# Mutations at the interface of a minibinder and a DUF3606 protein

Target, a DUF3606 domain-containing protein from Sphingobacteriaceae: MDNPNWKGNPDRDRISLDEDYEVRYWSHKWGISPEQLTEAEQKAGSNIVRKVHDALCELGYMKPQIGN

Starting minibinder, 86 residues: SKPFLIEILKEAIQILRSSDTRRRLKSVLRRIEAFPFSPSHAFFLEITDSIGLKLREAKANGDYAAYSRRAKSLILISSDFLRDNQ

Backbone model:
């Protein structure tokens, strides 16, 4: 149960905030501003999708659900 | 647009050398071809239009590294969209 790869690797996907289209996609998906997305990445110390999302929750910026 | 996204996916499959990346692009292509797009999905298609233009820029510049990175972004965003809308 402690194997870090036991679920596969969807939680290891990385956001590239250097590309404008990625900022636009993730900002829209999560209902946040680009500045909030940048803040979350800095707080997480990681560009891993799940870690950025967790940081958004910690900052109080997370929307109620991830889906559409 | 859906036709442009399909065109870009097919083009990327022809250009990229990595068999793993080509396999993932083929999987995305198949799923996109079958996906019943509606007006509610317009934002995703605007995003993939933007990626497609950036891929065309990298191709025109002969910048394979940028092309490959952007193709992986296309895979990530398309896979995320398809997962959330299935």
């Amino acid at each position: 149960m402690d194997n870090p790869n036991w679920k596969g690797n969807p939680d290891r996907d990385r956001i590239s905030l250097d590309e404008d289209y990625e900022v636009r996609y993730w900002s829209h998906k999560w209902g946040i501003s680009p500045e909030q997305l940048t803040e979350a990445e800095q707080k997480a110390g990681s560009n891993i999708v799940r870690k950025v999302h967790d940081a958004l929750c910690e900052l109080g910026y997370m929307k109620p659900q991830i889906g559409n | 647009s859906k036709p442009f996204l399909i065109e870009i996916l097919k083009e990327a499959i022809q250009i990229l050398r990595s068999s793993d990346t080509r396999r993932r692009l083929k999987s995305v292509l198949r799923r996109i071809e079958a996906f019943p797009f509606s007006p509610s999905h317009a934002f995703f298609l605007e995003i993939t239009d933007s990626i497609g233009l950036k891929l065309r820029e990298a191709k025109a510049n002969g910048d394979y590294a940028a092309y490959s990175r952007r193709a992986k972004s296309l895979i990530l965003i398309s896979s995320d969209f398809l997962r959330d809308n299935q």

The site comprised a helical stretch of the target, bearing Tyr21, Glu22, Arg24, Tyr25, Trp26, His28 and Lys29, and the loop residues preceding it. The starting binder met it with helices 3 and 4. All structures and outcomes were computed, with designs judged at the predicted interface; nothing was measured. Each trial mutated the baseline, meaning the best binder up to that point.

## Helix 3 and the target's helical face

Trial 1, with tyrosine in place of Phe43 and asparagine in place of Ile51, was flagged for a large predicted loss of affinity. No reliable complex emerged. Phe43 had rested against the target's Arg24, Tyr25 and His28, and Ile51 against its Tyr21. Both mutations added polarity to these packing surfaces, but their effects could not be separated.

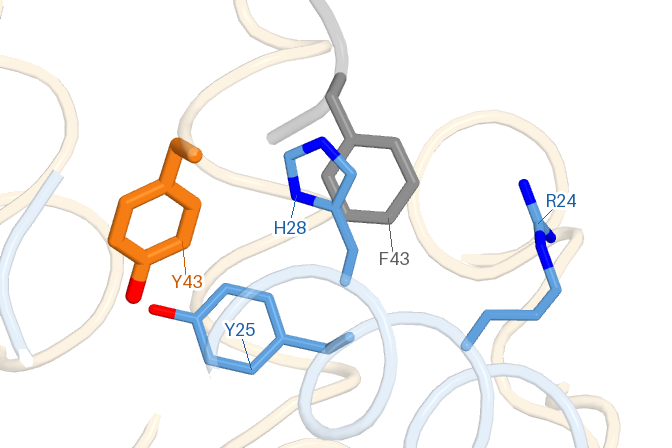
Tyrosine in place of Phe43, overlaid on the earlier pose near target Arg24, Tyr25 and His28, with the old side chain gray, the new one orange and target residues blue. Here and below, any dashes link polar atoms that lie close in one sampled model; only those that persist from model to model count as bonds in the text.

In trial 2, the binder with methionine in place of Phe43 was expected to bind about as avidly as the baseline. Methionine retained only the contact with target His28, suggesting that a flexible hydrophobic chain could serve without the ring's full reach. Phe43 was kept.

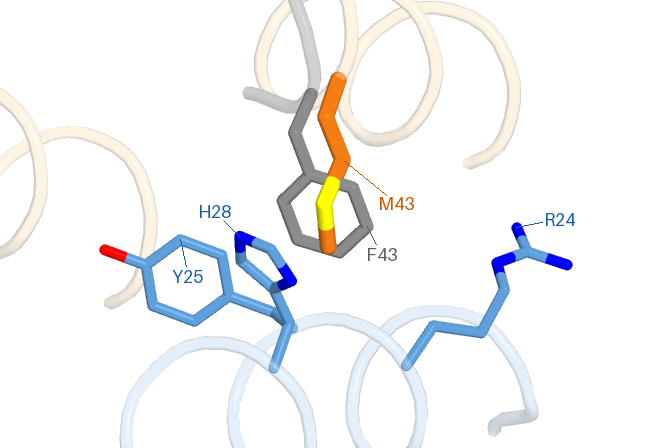
Methionine in place of Phe43, with target Arg24, Tyr25 and His28.

Once phenylalanine in place of Ile51 and serine in place of Leu76 were introduced in trial 3, the modelled binding was much looser. Phe51 lay against target Tyr21 and Glu22, whereas Ser76, on helix 4, gave up leucine's packing with target Asp13 and Trp26. The binder shifted, and its Ser73 left target Tyr21. Either added bulk or lost packing could have been responsible.

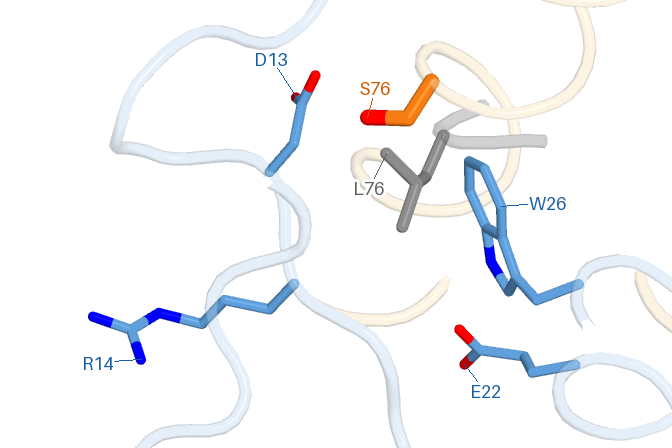
Serine in place of Leu76, with target Asp13, Arg14, Glu22 and Trp26.

For leucine in place of Glu46 with phenylalanine in place of Ile47, trial 4 computed far weaker binding. The binder could not be placed with confidence. Glu46 had only grazed target Arg24, while Ile47 had sat against target Arg24 and Tyr25. Crowding by the larger ring was plausible, though not tested alone.

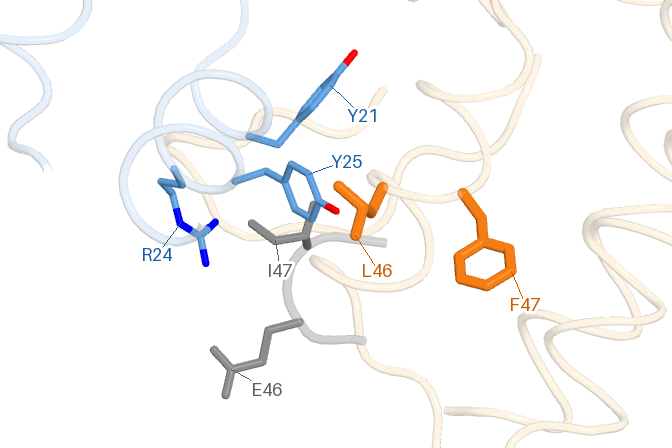
Leucine in place of Glu46 and phenylalanine in place of Ile47, overlaid on the earlier pose near target Tyr21, Arg24 and Tyr25.

Swapping in aspartate in place of Ile51 in trial 5 left a much weaker predicted binder, with no dependable pose. Isoleucine had covered the ring of target Tyr21, where a carboxylate would probably shed water without gaining a partner. The starting design remained the baseline.

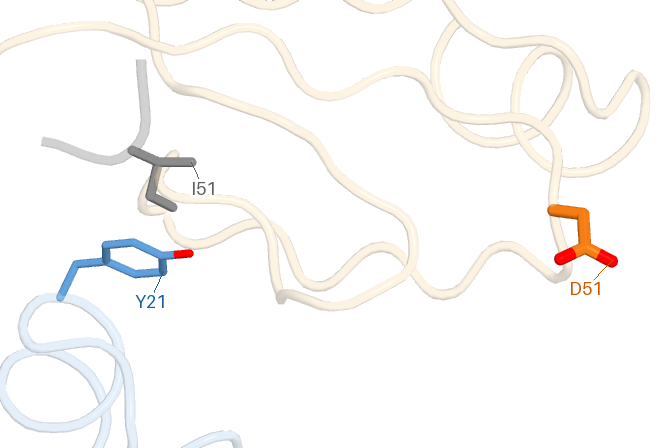
Aspartate in place of Ile51, overlaid on the earlier pose near target Tyr21.

## Helix 2 and the flanks of the site

Trial 6, with glutamine in place of Arg31 on helix 2, was flagged for a predicted gain in affinity. The mutation removed a positive charge, but neither side chain touched the target consistently, so the contacts did not explain the gain. This variant became the baseline.

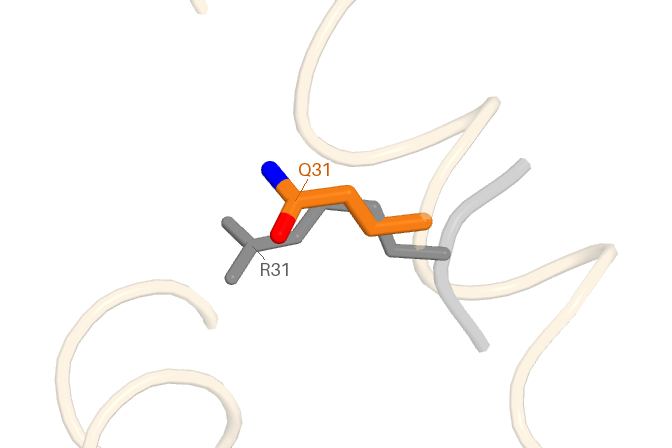
Glutamine in place of Arg31, with no target residue close enough to draw.

In trial 7, the binder with valine in place of Asp20 was expected to bind about as avidly as the baseline. This helix 2 position had no lasting target contact with either residue, so the hydrophobic group apparently had nothing to cover. Asp20 stayed.

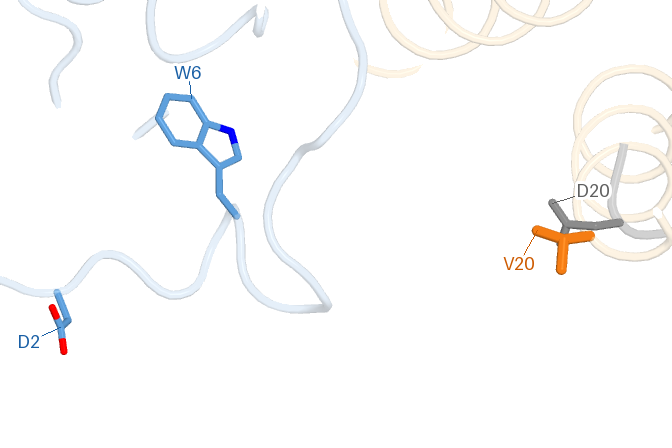
Valine in place of Asp20, with target Asp2 and Trp6.

With serine in place of Asp80 and valine in place of Phe81, the binder in trial 8 was modelled to bind much as before. On helix 4, Ser80 preserved the hydrogen bond and packing with target Tyr25, but lost the contacts with target Trp26 and Lys29, including the salt bridge to the latter. Val81 packed against target Tyr25, which Phe81 had only brushed. Either the lost contacts mattered little or valine compensated. Neither mutation was retained.

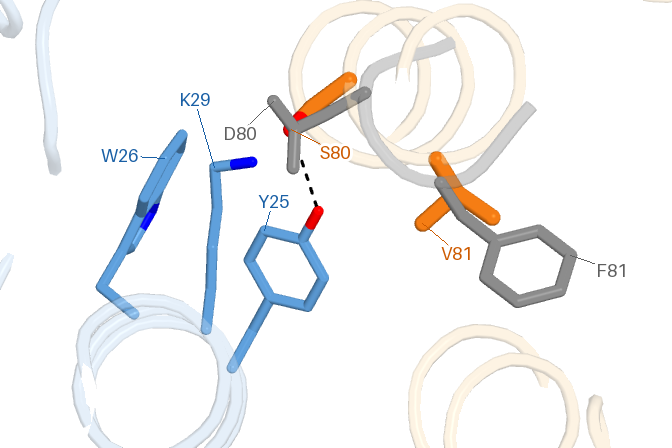
Serine in place of Asp80 and valine in place of Phe81, with target Tyr25, Trp26 and Lys29.

For phenylalanine in place of Lys54, trial 9 computed far weaker binding, and the docking became uncertain. Lys54 of helix 3 had lain against target Tyr21, near target Glu19. A flexible chain with a positive tip probably suited this aromatic and acidic patch better than a rigid ring.

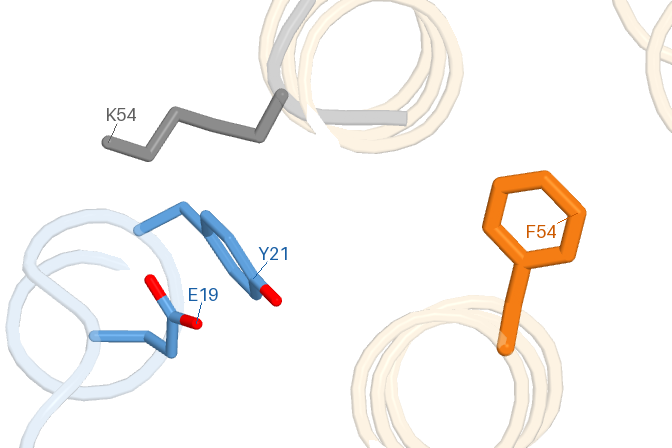
Phenylalanine in place of Lys54, overlaid on the earlier pose near target Glu19 and Tyr21.

Swapping in tyrosine in place of Asp20 in trial 10 left a roughly equal predicted binder. Unlike aspartate, tyrosine reached target Trp6, but this peripheral aromatic contact seemed to add little. The baseline was unchanged.

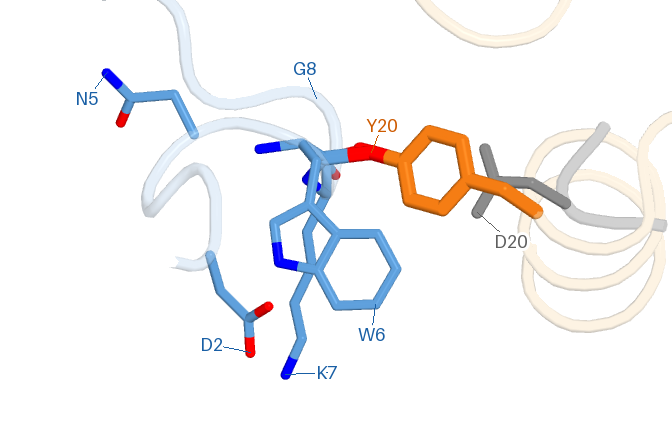
Tyrosine in place of Asp20, with target Asp2, Asn5, Trp6, Lys7 and Gly8.

## Around the target's Asp13 and Tyr21

Trial 11, with lysine in place of Leu76, was flagged for a predicted loss of affinity. Lysine kept the packing with target Asp13 and Trp26, and added a hydrogen bond to the target's Arg14 backbone and a salt bridge to its Glu22. Binder Phe43 also gained contact with target Arg24. The cost of partly burying a charge may have outweighed these additions, and Leu76 stayed.

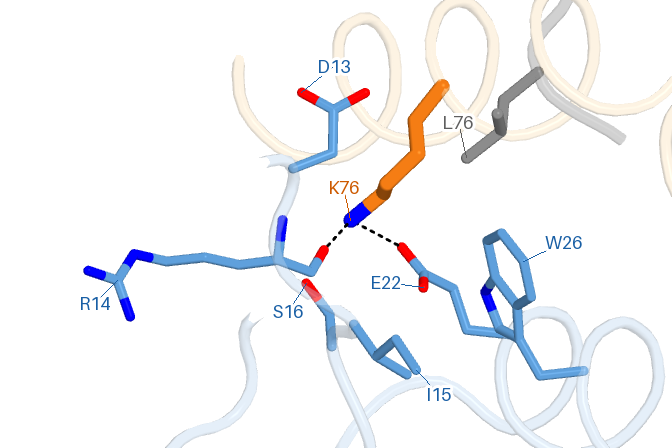
Lysine in place of Leu76, with target Asp13, Arg14, Glu22 and Trp26.

In trial 12, the binder with threonine in place of Ile51 was expected to bind far less avidly than the baseline. No convincing pose was found. Threonine is branched like isoleucine but smaller and polar, so, together with the aspartate result, this suggested that target Tyr21 needed hydrophobic cover.

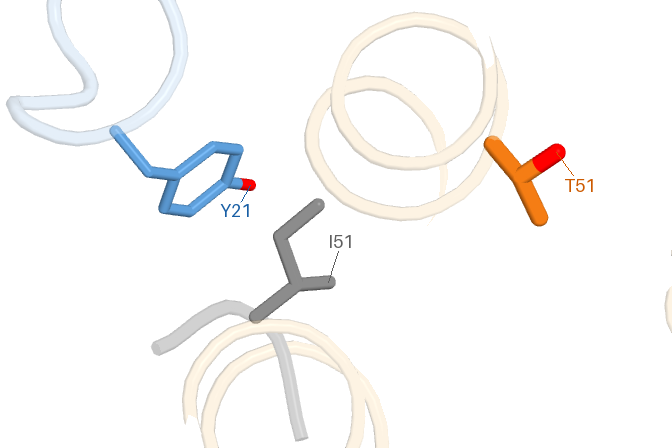
Threonine in place of Ile51, overlaid on the earlier pose near target Tyr21.

Once glutamate in place of Asp20 was introduced in trial 13, the modelled binding was about the same as before. The longer acid likewise found no stable partner on the target and was not kept. Position 20 appeared indifferent to acidic, aliphatic and aromatic residues.

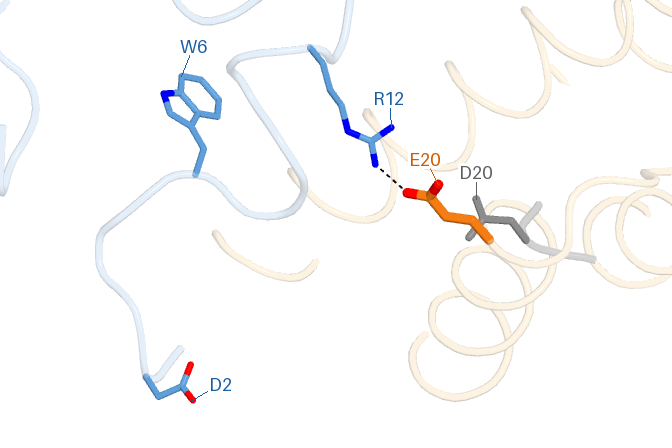
Glutamate in place of Asp20, with target Asp2, Trp6 and Arg12.

For valine in place of Leu76, trial 14 computed tighter binding. Valine still packed against target Asp13 but no longer reached target Trp26. The lost contact did not itself explain the gain; a compact nonpolar group may simply have fitted more easily beside the target loop. Val76 joined Gln31 in the baseline.

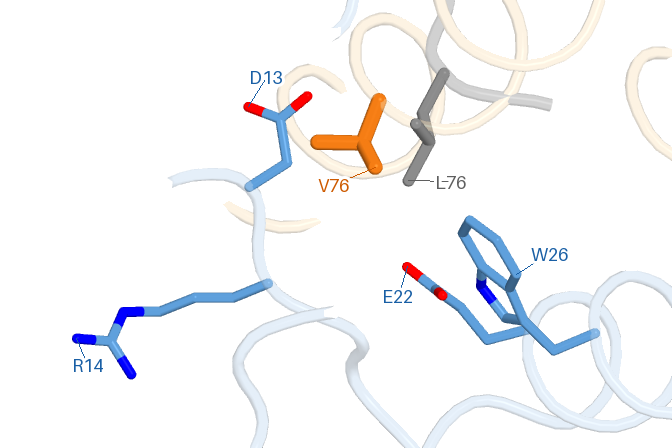
Valine in place of Leu76, with target Asp13, Arg14, Glu22 and Trp26.

Swapping in asparagine in place of Phe43 and isoleucine in place of Lys54 in trial 15 left a much weaker predicted binder, without a well-defined pose. In the baseline, Phe43 had contacted target Tyr25 and His28, and Lys54 target Tyr21. Losing the hydrophobic ring or the flexible cation could each have accounted for this.

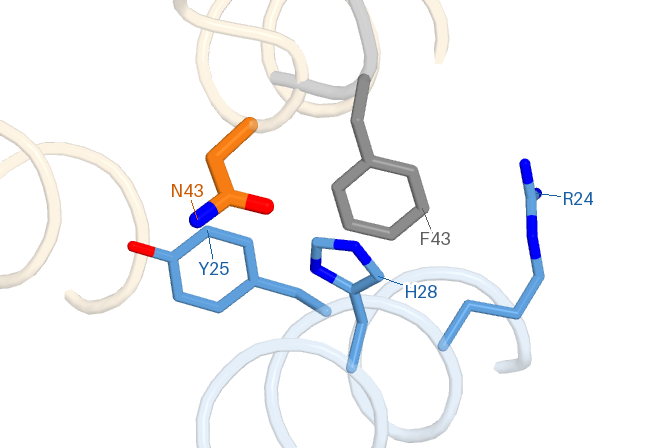
Asparagine in place of Phe43, overlaid on the earlier pose near target Arg24, Tyr25 and His28.

## Helix 4 and the target's Glu22, Tyr25 and Lys29

Trial 16, with leucine in place of Asp80, was flagged for a predicted loss of affinity. Leucine packed against target Pro10 and Trp26, but forfeited the hydrogen bond to target Tyr25 and the salt bridge to target Lys29. The binder moved, separating its Ile77 from target Glu22 and breaking its Phe81 backbone hydrogen bond to target Tyr25. Since Ser80 had also lacked the salt bridge, the lost bonding to Tyr25 seemed the likelier cause. Asp80 was kept.

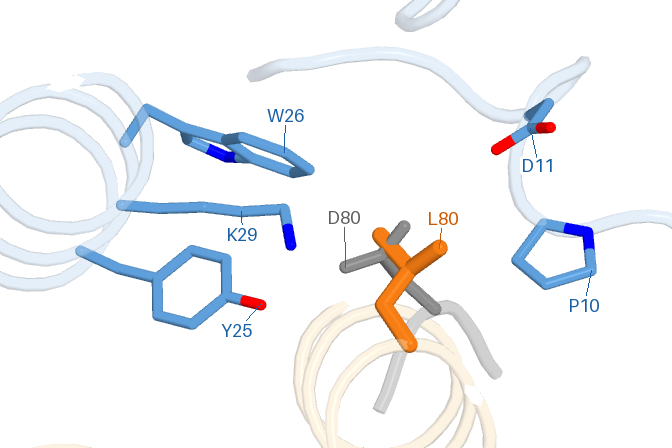
Leucine in place of Asp80, with target Pro10, Tyr25, Trp26 and Lys29.

In trial 17, the binder with arginine in place of Val76 was expected to bind far less avidly than the baseline. Arginine extended the packing from target Asp13 to target Arg14 and Trp26, bonded to that Arg14's backbone and paired with target Glu22. Meanwhile, the binder's own Arg24 lost a salt bridge to target Asp13. As with lysine, a long cation seemed poorly accommodated here despite its extra contacts.

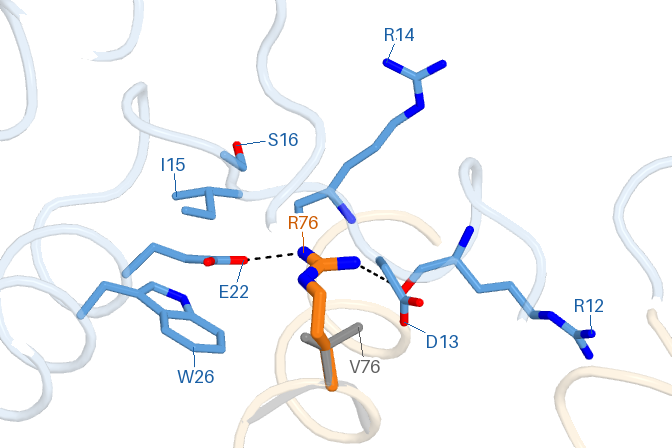
Arginine in place of Val76, with the old binder overlaid on the new pose near target Asp13, Arg14, Glu22 and Trp26.

Once arginine in place of Ser73 and threonine in place of Asp84 were introduced in trial 18, the modelled binding was tighter. Ser73 had touched target Tyr21 and hydrogen-bonded to target Glu22. Arg73 formed a salt bridge with that glutamate, bonded to the target's Arg14 backbone and packed against its Ser16 and Tyr21. Thr84 replaced a salt bridge to target Lys29 with a hydrogen bond.

Elsewhere, binder Ile47 and Ile77 reached target Tyr21 and binder Gln31 bonded to the target's Trp6 backbone, although binder Arg24 lost its salt bridge to target Asp13. Position 73 may have offered a cation more room than position 76, but neither mutation was tested alone. Both entered the baseline.

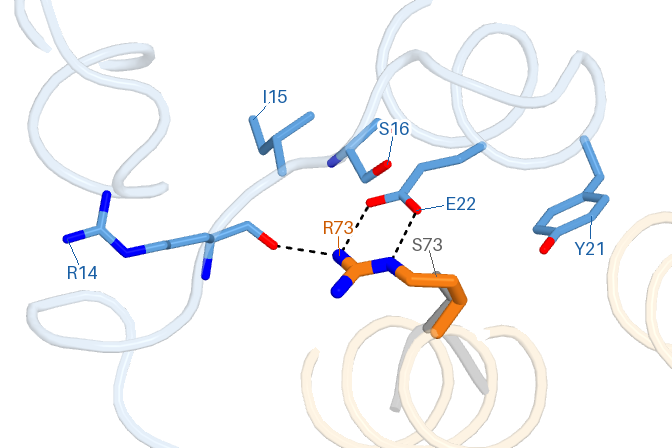
Arginine in place of Ser73, with target Arg14, Ser16, Tyr21 and Glu22.

For tyrosine in place of Phe43 with glutamine in place of Ile77, trial 19 computed far weaker binding, and no trustworthy complex was obtained. Ile77 had packed against target Tyr21, Glu22 and Tyr25, and Phe43 against target Arg24, Tyr25 and His28. Added polarity around Tyr25 was a plausible cause, but Tyr43 had only ever appeared alongside another mutation, so neither could be singled out.

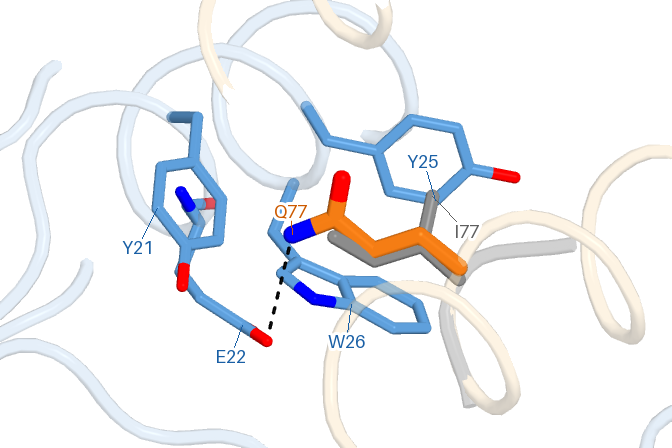
Glutamine in place of Ile77, with target Tyr21, Glu22, Tyr25 and Trp26.

## The interface as a whole

The best design came from trial 18 and carried Gln31, Arg73, Val76 and Thr84. It had a confidently modelled interface and was predicted to bind far better than the starting design.

Final minibinder: SKPFLIEILKEAIQILRSSDTRRRLKSVLRQIEAFPFSPSHAFFLEITDSIGLKLREAKANGDYAAYSRRAKRLIVISSDFLRTNQ

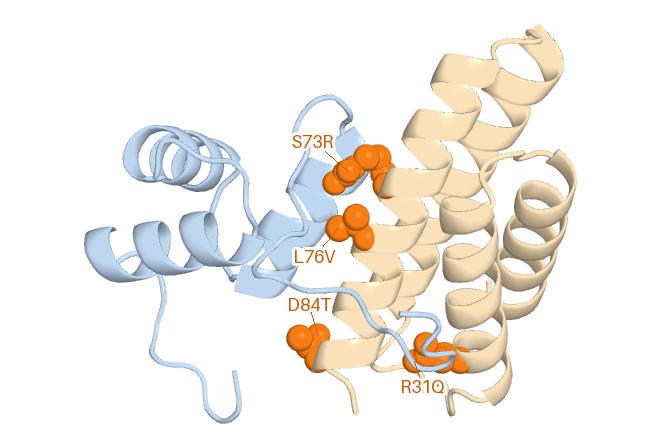
The final complex, with the target pale blue, the binder pale orange and side chains that differ from the start as orange spheres.

The predictions favored hydrophobic cover over the target's Tyr21 and Tyr25, supplied by binder Ile47, Ile51 and Ile77, with phenylalanine or methionine at position 43 against target His28. The evidence was clearest for Ile51, since positions 47 and 77 were changed only in pairs. Around this core, they favored binder Lys54, which in the final model lay on target Tyr21 and paired with target Glu19, a compact valine at position 76 beside target Asp13, and a small hydrogen-bonding residue at position 80 for target Tyr25.

Binder Arg73, facing target Glu22, and Thr84, facing target Lys29, were favored as a pair. Binder Gln31 was also favored and ultimately contacted the target's Asn5, Trp6 and Lys7, whereas binder position 20 made little difference. The predictions argued against polar residues at binder position 51, phenylalanine at 54, leucine at 80, and long cations at 76, even when those cations made more contacts.